Tuning a nanobody against PRTRC system protein C

The target is PRTRC system protein C from Comamonadaceae, or possibly one domain of it: MALIAKTISRTFKFNGMTLADPSPEMDMETVKRFYANQYPELLNSVVEGPVTKGTVSTYTFIRAVGAKG

The starting nanobody, numbered sequentially along the chain: QVQLQQSGGGLVQAGGSLRLSCAASGRTSGLNTMGWFRQAPGKEREFVGGINWNTGTTTYADSVRGRFTISRDDAKATVYLQMNSLKPEDTAVYYCATLGGTYERGELVVKPIWGQGTQVTVSS

Predicted starting complex, target first:
Amino acid sequence: MALIAKTISRTFKFNGMTLADPSPEMDMETVKRFYANQYPELLNSVVEGPVTKGTVSTYTFIRAVGAKG
Amino acid sequence: QVQLQQSGGGLVQAGGSLRLSCAASGRTSGLNTMGWFRQAPGKEREFVGGINWNTGTTTYADSVRGRFTISRDDAKATVYLQMNSLKPEDTAVYYCATLGGTYERGELVVKPIWGQGTQVTVSS
Repeated sequence: MALIAKTISRTFKFNGMTLADPSPEMDMETVKRFYANQYPELLNSVVEGPVTKGTVSTYTFIRAVGAKG
Repeated sequence: QVQLQQSGGGLVQAGGSLRLSCAASGRTSGLNTMGWFRQAPGKEREFVGGINWNTGTTTYADSVRGRFTISRDDAKATVYLQMNSLKPEDTAVYYCATLGGTYERGELVVKPIWGQGTQVTVSS
């Protein structure tokens, strides 16, 4: 656990779910690819955010239905 | 729910190979994904690679691509990490993980469920 390496922790939202940060050093594309093993729609999603409140930054993966819609 | 038991690991010379195992027990019929992570002393836990249990699709961190291979044995509910061409910088505690869900205030929270860790030491 890194308590002070960065001042902001991350959390992720997708399709009404919360996806925990797998590792603080993972970039957004790697986080997306990790979870895409379970949720393949993430590969075609866009990342919105972050929205930061306090010490938590929330990123949201928005899936597209078909093409971007 | 799901418990992960790791095995393998140990001390190996640079250039050598090891195979790590991660056996799932408990609710194994619904396994979704398995990942491998590692944590060297003084560093954050980093992603090594993962496999989608249903499709067999694998992904790897760039630092291990071409040297590490993830495979599975459905009958034993076990995932393997074959590590070839090992380097001293691969020295770390390796953790396997699967994804688990819990409901918190009516919302599904998906997070890793970790194995106990296995030490790998690569000597020069």

All structures here are computed, and every verdict on binding is a prediction drawn from a modeled interface, not a measurement.

The first step makes the substitution E107Q in the nanobody's CDR3. It would seem that this leaves predicted affinity where it was. Glu107 forms a salt bridge with the target's Lys13 and a hydrogen bond to its Thr18. Neutral glutamine hydrogen bonds to both and to the backbone of the target's Gly16, which may make up for the lost charge. The starting design remains the template, the best design so far.

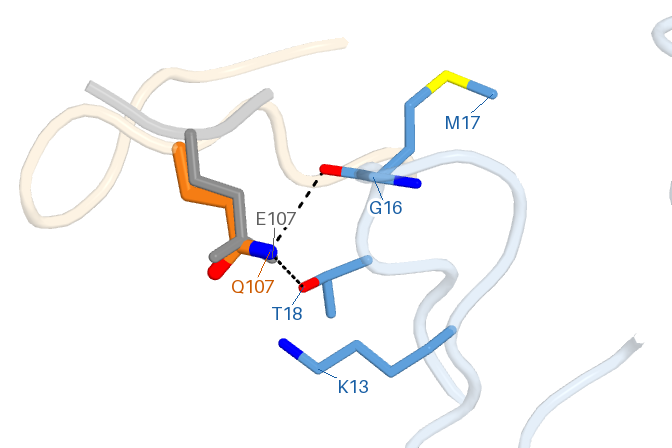
E107Q beside the target's Lys13, Gly16, Met17 and Thr18, with the old side chain gray, the new one orange and target residues blue. Each close-up shows one of several predicted models, with close polar atoms joined by dashes; the discussion ignores those that don't recur across predictions.

Next come G100S and L108F, both in CDR3. Of the two designs, the better predicted binder is the variant, by a wide margin. Position 100 has no lasting target contact as glycine or serine. Phe108, like the leucine, rests against the target's Met17 and pairs backbones with its Thr18. The backbones of nanobody Met34 and Ile51 also gain hydrogen bonds to the target's Asn37. Aromatic rings sit well against methionine, which could explain the gain, but this step cannot divide the credit. Both substitutions enter the template.

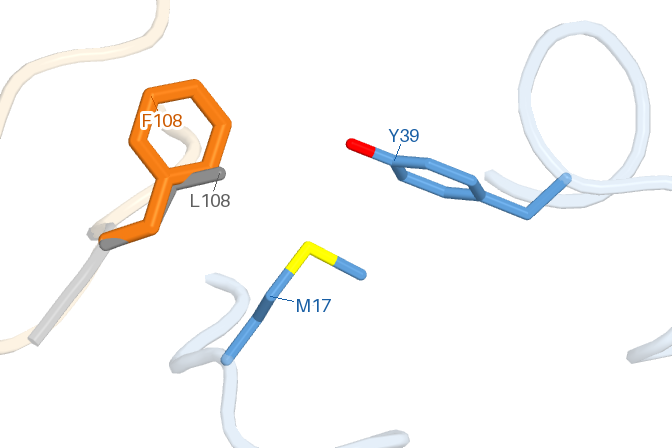
L108F with the target's Met17 and Tyr39.

With A97F, at the base of CDR3, predicted binding is preserved. Alanine already touches the target's Phe34, and the much larger ring finds no additional partner, while a few contacts shift in CDR1. There appears to be room for bulk here but little reward, and Ala97 stays.

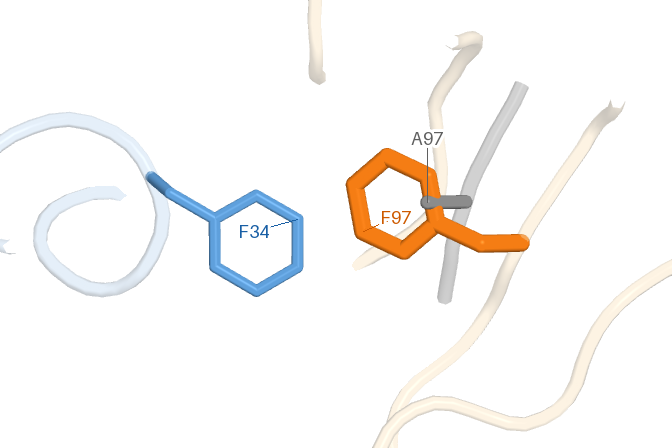
A97F with the target's Phe34.

The variant carrying V110L and P112R in CDR3 is expected to bind far less avidly than the template. Val110 pairs its backbone with the target's Thr18 and Ala20 and nestles among its Leu19, Tyr35 and Tyr39, while Pro112 meets its Phe34. The variant cannot be placed reliably, so its contacts are unknown. Extra bulk or a charge on this greasy surface could be responsible. Neither substitution is kept.

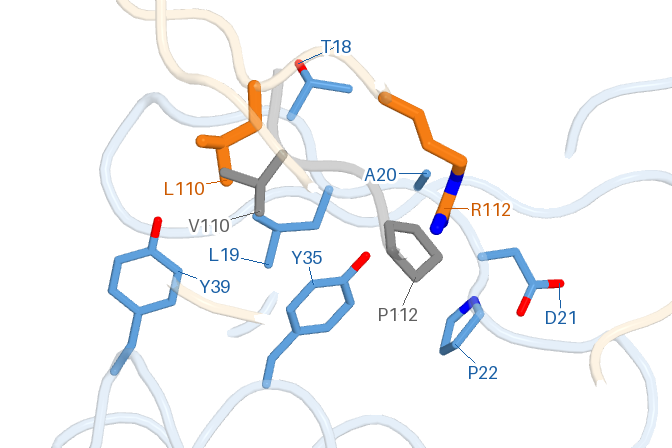
V110L and P112R with the target's Thr18 to Pro22, Tyr35 and Tyr39.

The following step tries V110T alone. It would seem to leave predicted affinity much lower. Threonine has nearly the shape of valine, keeps its contacts, and adds hydrogen bonds to the target's Tyr35 and Tyr39. Those bonds may not repay the cost of taking a hydroxyl out of water and into a hydrophobic pocket. Val110 stays.

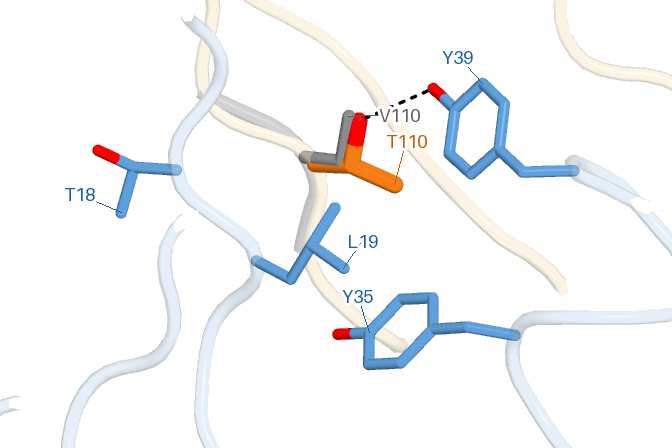
V110T with the target's Thr18, Leu19, Tyr35 and Tyr39.

Now F108I is paired with V110L. Between template and variant, the prediction strongly favors the template. Ile108 still meets the target's Met17, and Leu110 keeps valine's partners while adding a backbone hydrogen bond to the target's Tyr35. In CDR1, contacts with the target's Gln38 are mostly lost. A poorer fit at either position is plausible, though the two cannot be separated, and both are dropped.

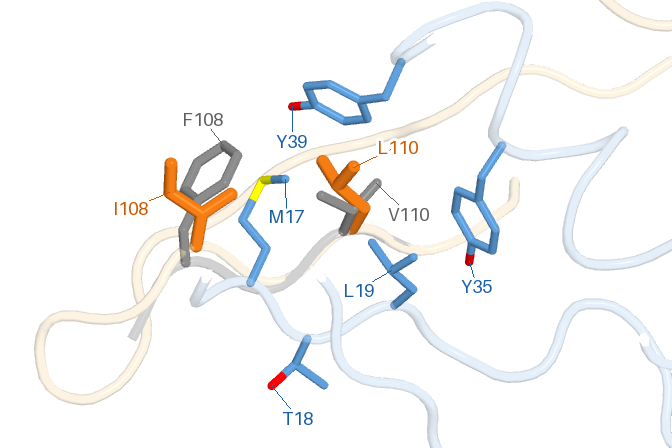
F108I and V110L with the target's Met17, Thr18, Leu19, Tyr35 and Tyr39.

G50S, in CDR2, gives a mutant whose modeled binding is essentially unchanged. Glycine only grazes the target's Asn37, whereas serine hydrogen bonds to it, as nanobody Thr33 now does too. However, the backbone bonds from nanobody Met34 and Ile51 to that asparagine disappear. This looks like an even trade, and the template keeps Gly50.

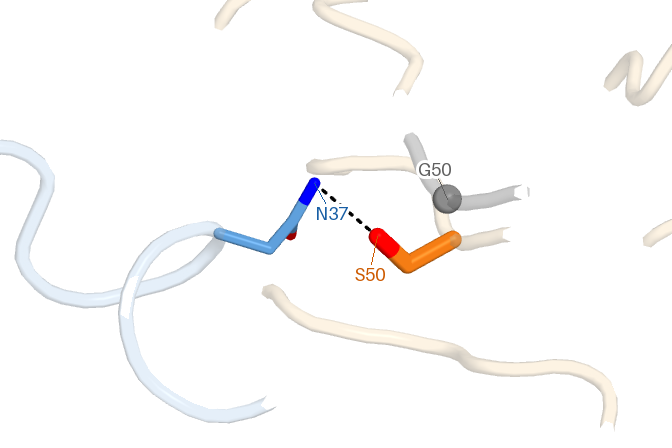
G50S with the target's Asn37.

A variant with N32Q in CDR1 and I51E in CDR2 is predicted to bind about as well as the template. Gln32 reaches the target's Gln38 with its side chain, where asparagine uses its backbone. Position 51 bonds to the target's Asn37 through its backbone either way, which may be why such a different side chain is tolerated. The template is unchanged.

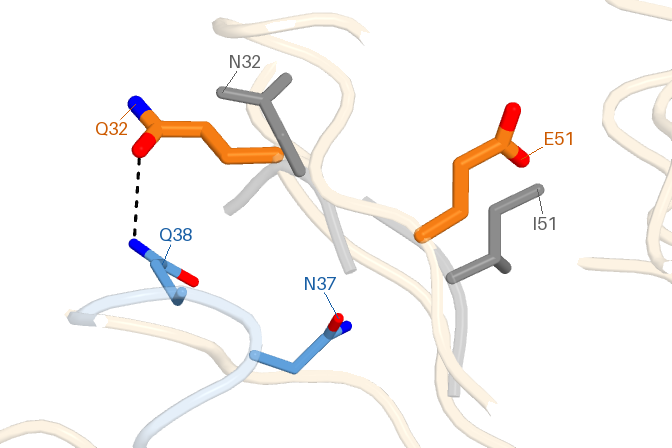
N32Q and I51E with the target's Asn37 and Gln38.

Back in CDR3, it would seem that V110H leaves predicted affinity far lower. No trustworthy binding arrangement emerges to compare with valine's. Histidine is both larger and more polar, and probably suits the pocket formed by the target's Leu19, Tyr35 and Tyr39 poorly. Val110 is retained.

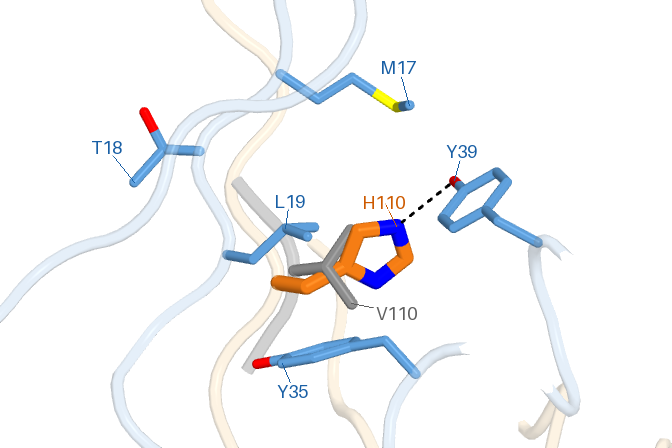
V110H with the target's Met17, Thr18, Leu19, Tyr35 and Tyr39.

The next substitution is F108V. Of the two designs, the template is the better predicted binder. Valine keeps the contact with the target's Met17 and the backbone pairing with its Thr18, so the partners alone do not explain the loss. A small side chain presumably covers less of the methionine than a broad ring does. Phe108 stays.

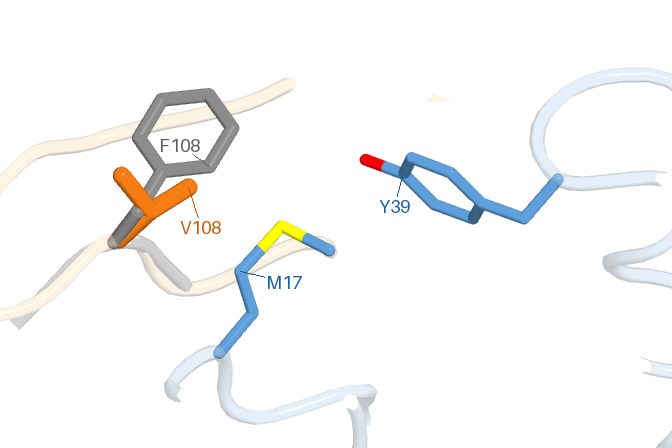
F108V with the target's Met17 and Tyr39.

In the P112L mutant, predicted binding is enhanced. Proline touches only the target's Phe34, while leucine spans both Phe34 and the target's Pro22. Nanobody Thr33 also gains a contact with that phenylalanine and hydrogen bonds with the target's Gln38, though a few contacts elsewhere fade. Bridging two hydrophobic residues is a likely source of the gain, and Leu112 joins the template.

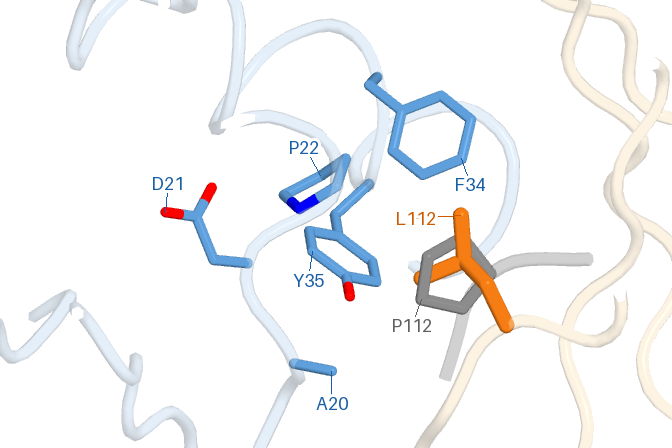
P112L with the target's Ala20, Asp21, Pro22, Phe34 and Tyr35.

The L99I variant, also in CDR3, is expected to bind less avidly than this new template. Both isomers lie against the target's Phe34, Tyr35 and Gln38. Isoleucine branches closer to the backbone, however, and may seat differently on this helix. In keeping with that, nanobody Leu31 loses the target's Gln38 and nanobody Thr33 loses its Phe34. Leu99 is kept.

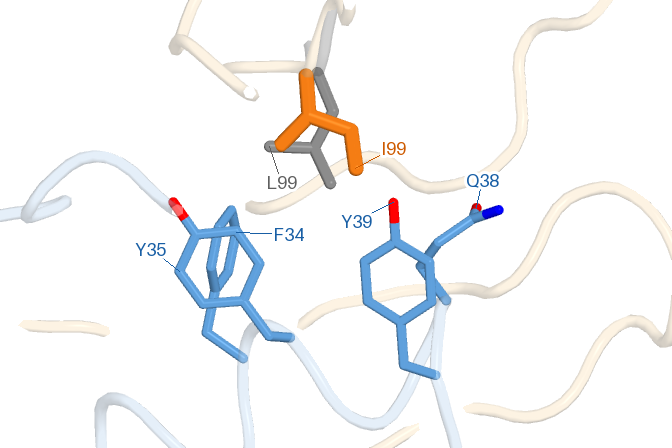
L99I with the target's Phe34, Tyr35, Gln38 and Tyr39.

L31R and G35R arrive together in CDR1, and would seem to leave predicted affinity much lower. In the template, Leu31 leans on the target's Gln38 and Gly35 just brushes its Phe34. The variant's placement is too uncertain to read. An arginine may find little room where glycine faces the helix, but either substitution could be at fault, and both are discarded.

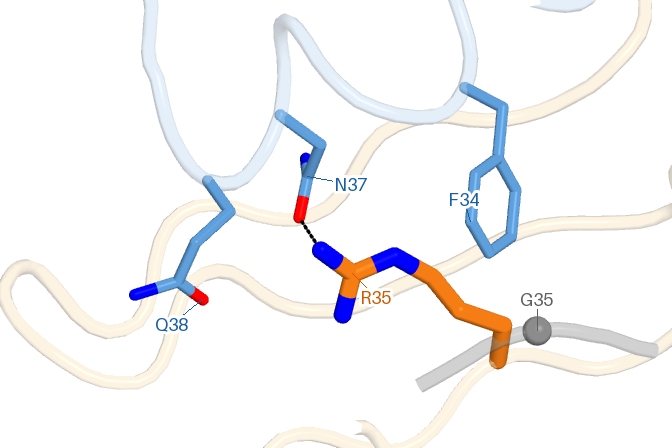
G35R with the target's Phe34, Asn37 and Gln38.

The next step makes N52T in CDR2. Of the pair, the template is predicted to bind better. Asparagine and threonine both hydrogen bond to the backbone of the target's Asn37, so the contacts offer no clear explanation. The amide may simply make that bond with better geometry. Asn52 stays.

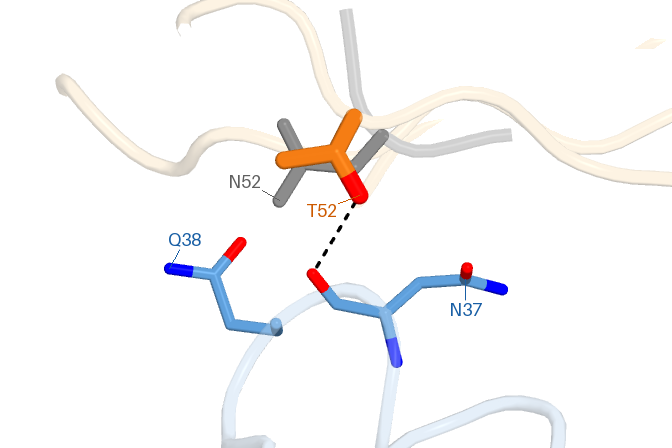
N52T with the target's Asn37 and Gln38.

With F108N and V110H combined, modeled binding is sharply diminished. Both positions keep their backbone pairing with the target, and His110, which can be placed this time, touches the target's Leu19 and hydrogen bonds to its Tyr39. Asn108, though, loses the contact with the target's Met17. Backbone pairing appears insufficient without suitable hydrophobic side chains, and neither substitution is kept.

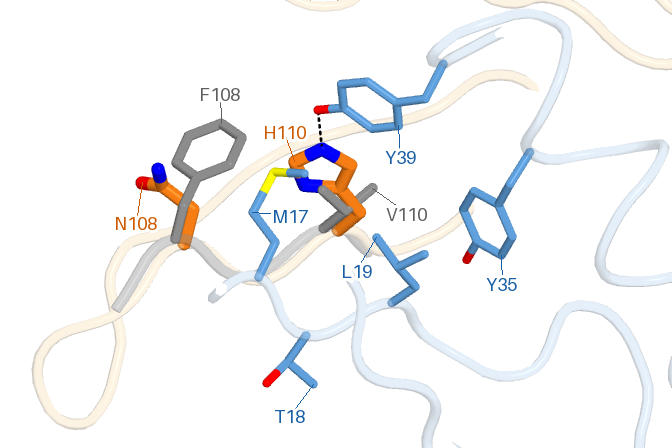
F108N and V110H with the target's Met17, Thr18, Leu19, Tyr35 and Tyr39.

The variant with G50R and L112I is predicted to bind less avidly than the template. Arg50 lies against the target's Asn37 and hydrogen bonds to it, where glycine hardly reaches. Ile112 keeps the target's Pro22 but trades its Phe34 for its Ala20, and nanobody Thr33 loses its hydrogen bonds with the target's Gln38. Either substitution could account for the decline, so Gly50 and Leu112 remain.

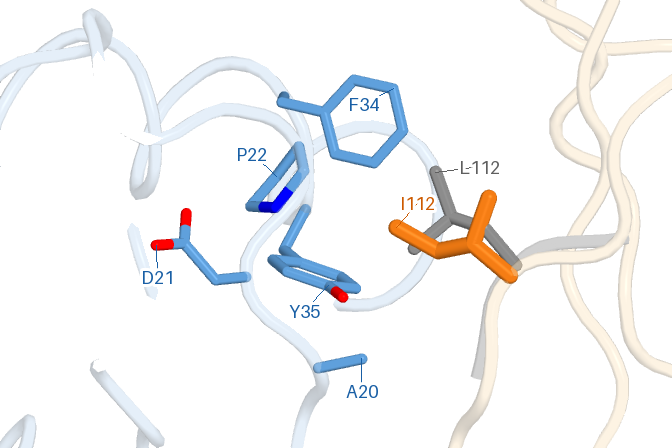
L112I with the target's Ala20, Asp21, Pro22, Phe34 and Tyr35.

It would seem that L31T, in CDR1, leaves predicted affinity lower. Leucine rests against the target's Gln38, while the shorter threonine makes only glancing contact. Even a polar residue such as glutamine offers surface to lean on, and reaching it seems to matter. The template keeps Leu31.

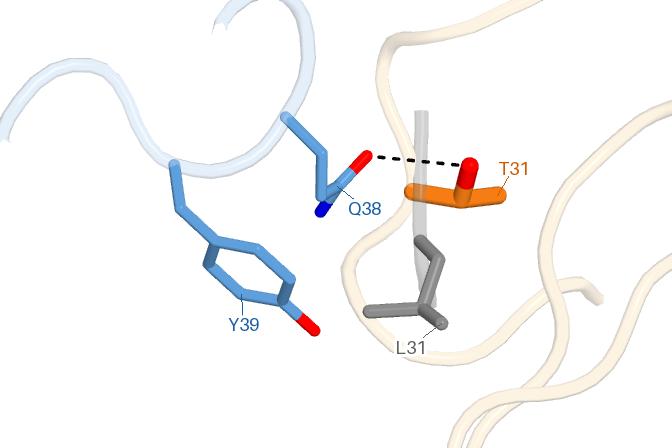
L31T with the target's Gln38 and Tyr39.

N32D and G35S follow, again in CDR1. Neither variant nor template is clearly the better predicted binder. Asp32 keeps asparagine's backbone hydrogen bond to the target's Gln38, and Ser35, like glycine, only skims its Phe34. Nearby contacts reshuffle, but neither new side chain gains a partner, which probably explains the tie. The template stands.

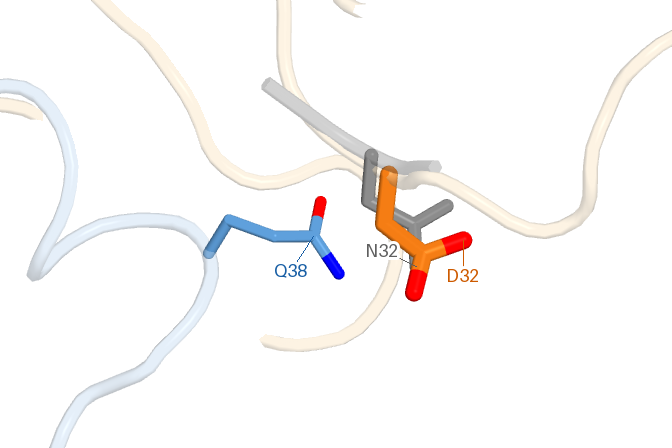
N32D with the target's Gln38.

In the N52R mutant, predicted binding is greatly diminished. The hydrogen bond from Asn52 to the backbone of the target's Asn37 is gone, and arginine only brushes the target's Asn37, Gln38 and Pro40. Nanobody Leu31 also loses hold of that glutamine. The long side chain seems unable to replace a short, well-aimed amide, so Asn52 stays.

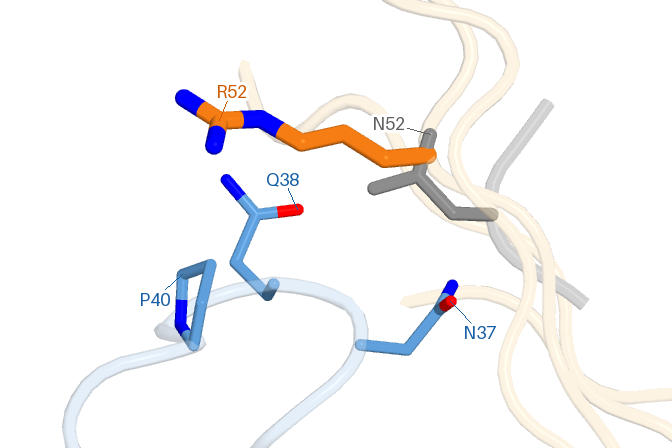
N52R with the target's Asn37, Gln38 and Pro40.

The best design overall carries G100S, L108F and P112L. It is predicted to bind far better than the starting nanobody, although its modeled interface is only moderately confident.

Its sequence is: QVQLQQSGGGLVQAGGSLRLSCAASGRTSGLNTMGWFRQAPGKEREFVGGINWNTGTTTYADSVRGRFTISRDDAKATVYLQMNSLKPEDTAVYYCATLSGTYERGEFVVKLIWGQGTQVTVSS

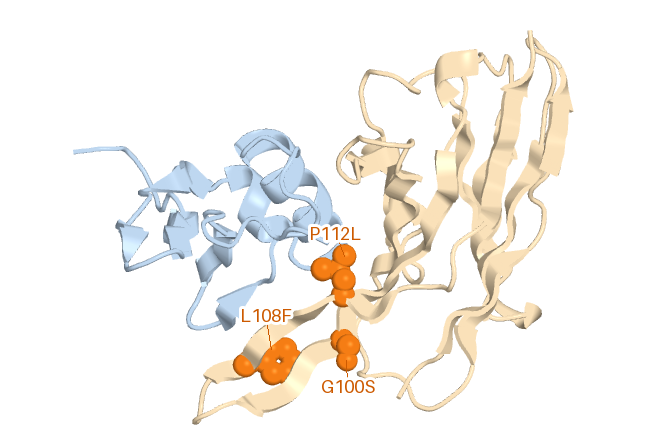
The final complex, with the target pale blue, the nanobody pale orange and side chains that differ from the start as orange spheres.

The predictions favor a CDR3 that pairs its backbone with the target's Thr18 and Ala20 and supports that pairing with well-fitted hydrophobic side chains. That means a broad ring at 108 against the target's Met17, valine at 110 against its Leu19, leucine at 112 across its Pro22 and Phe34, and leucine at 99 against its Phe34, Tyr35 and Gln38. At the end of the target's helix, they favor Leu31 reaching the target's Gln38 and Asn52 bonding to the backbone of its Asn37.

Nanobody positions 32, 51, 97 and 107 tolerate the replacements tried, as do serines at 35 and 50. The predictions argue against polar or larger residues at 110, smaller ones at 108 or 31, isoleucine at 99, and threonine or arginine at 52. On this target, added hydrogen bonds do not appear to make up for a poorer hydrophobic fit.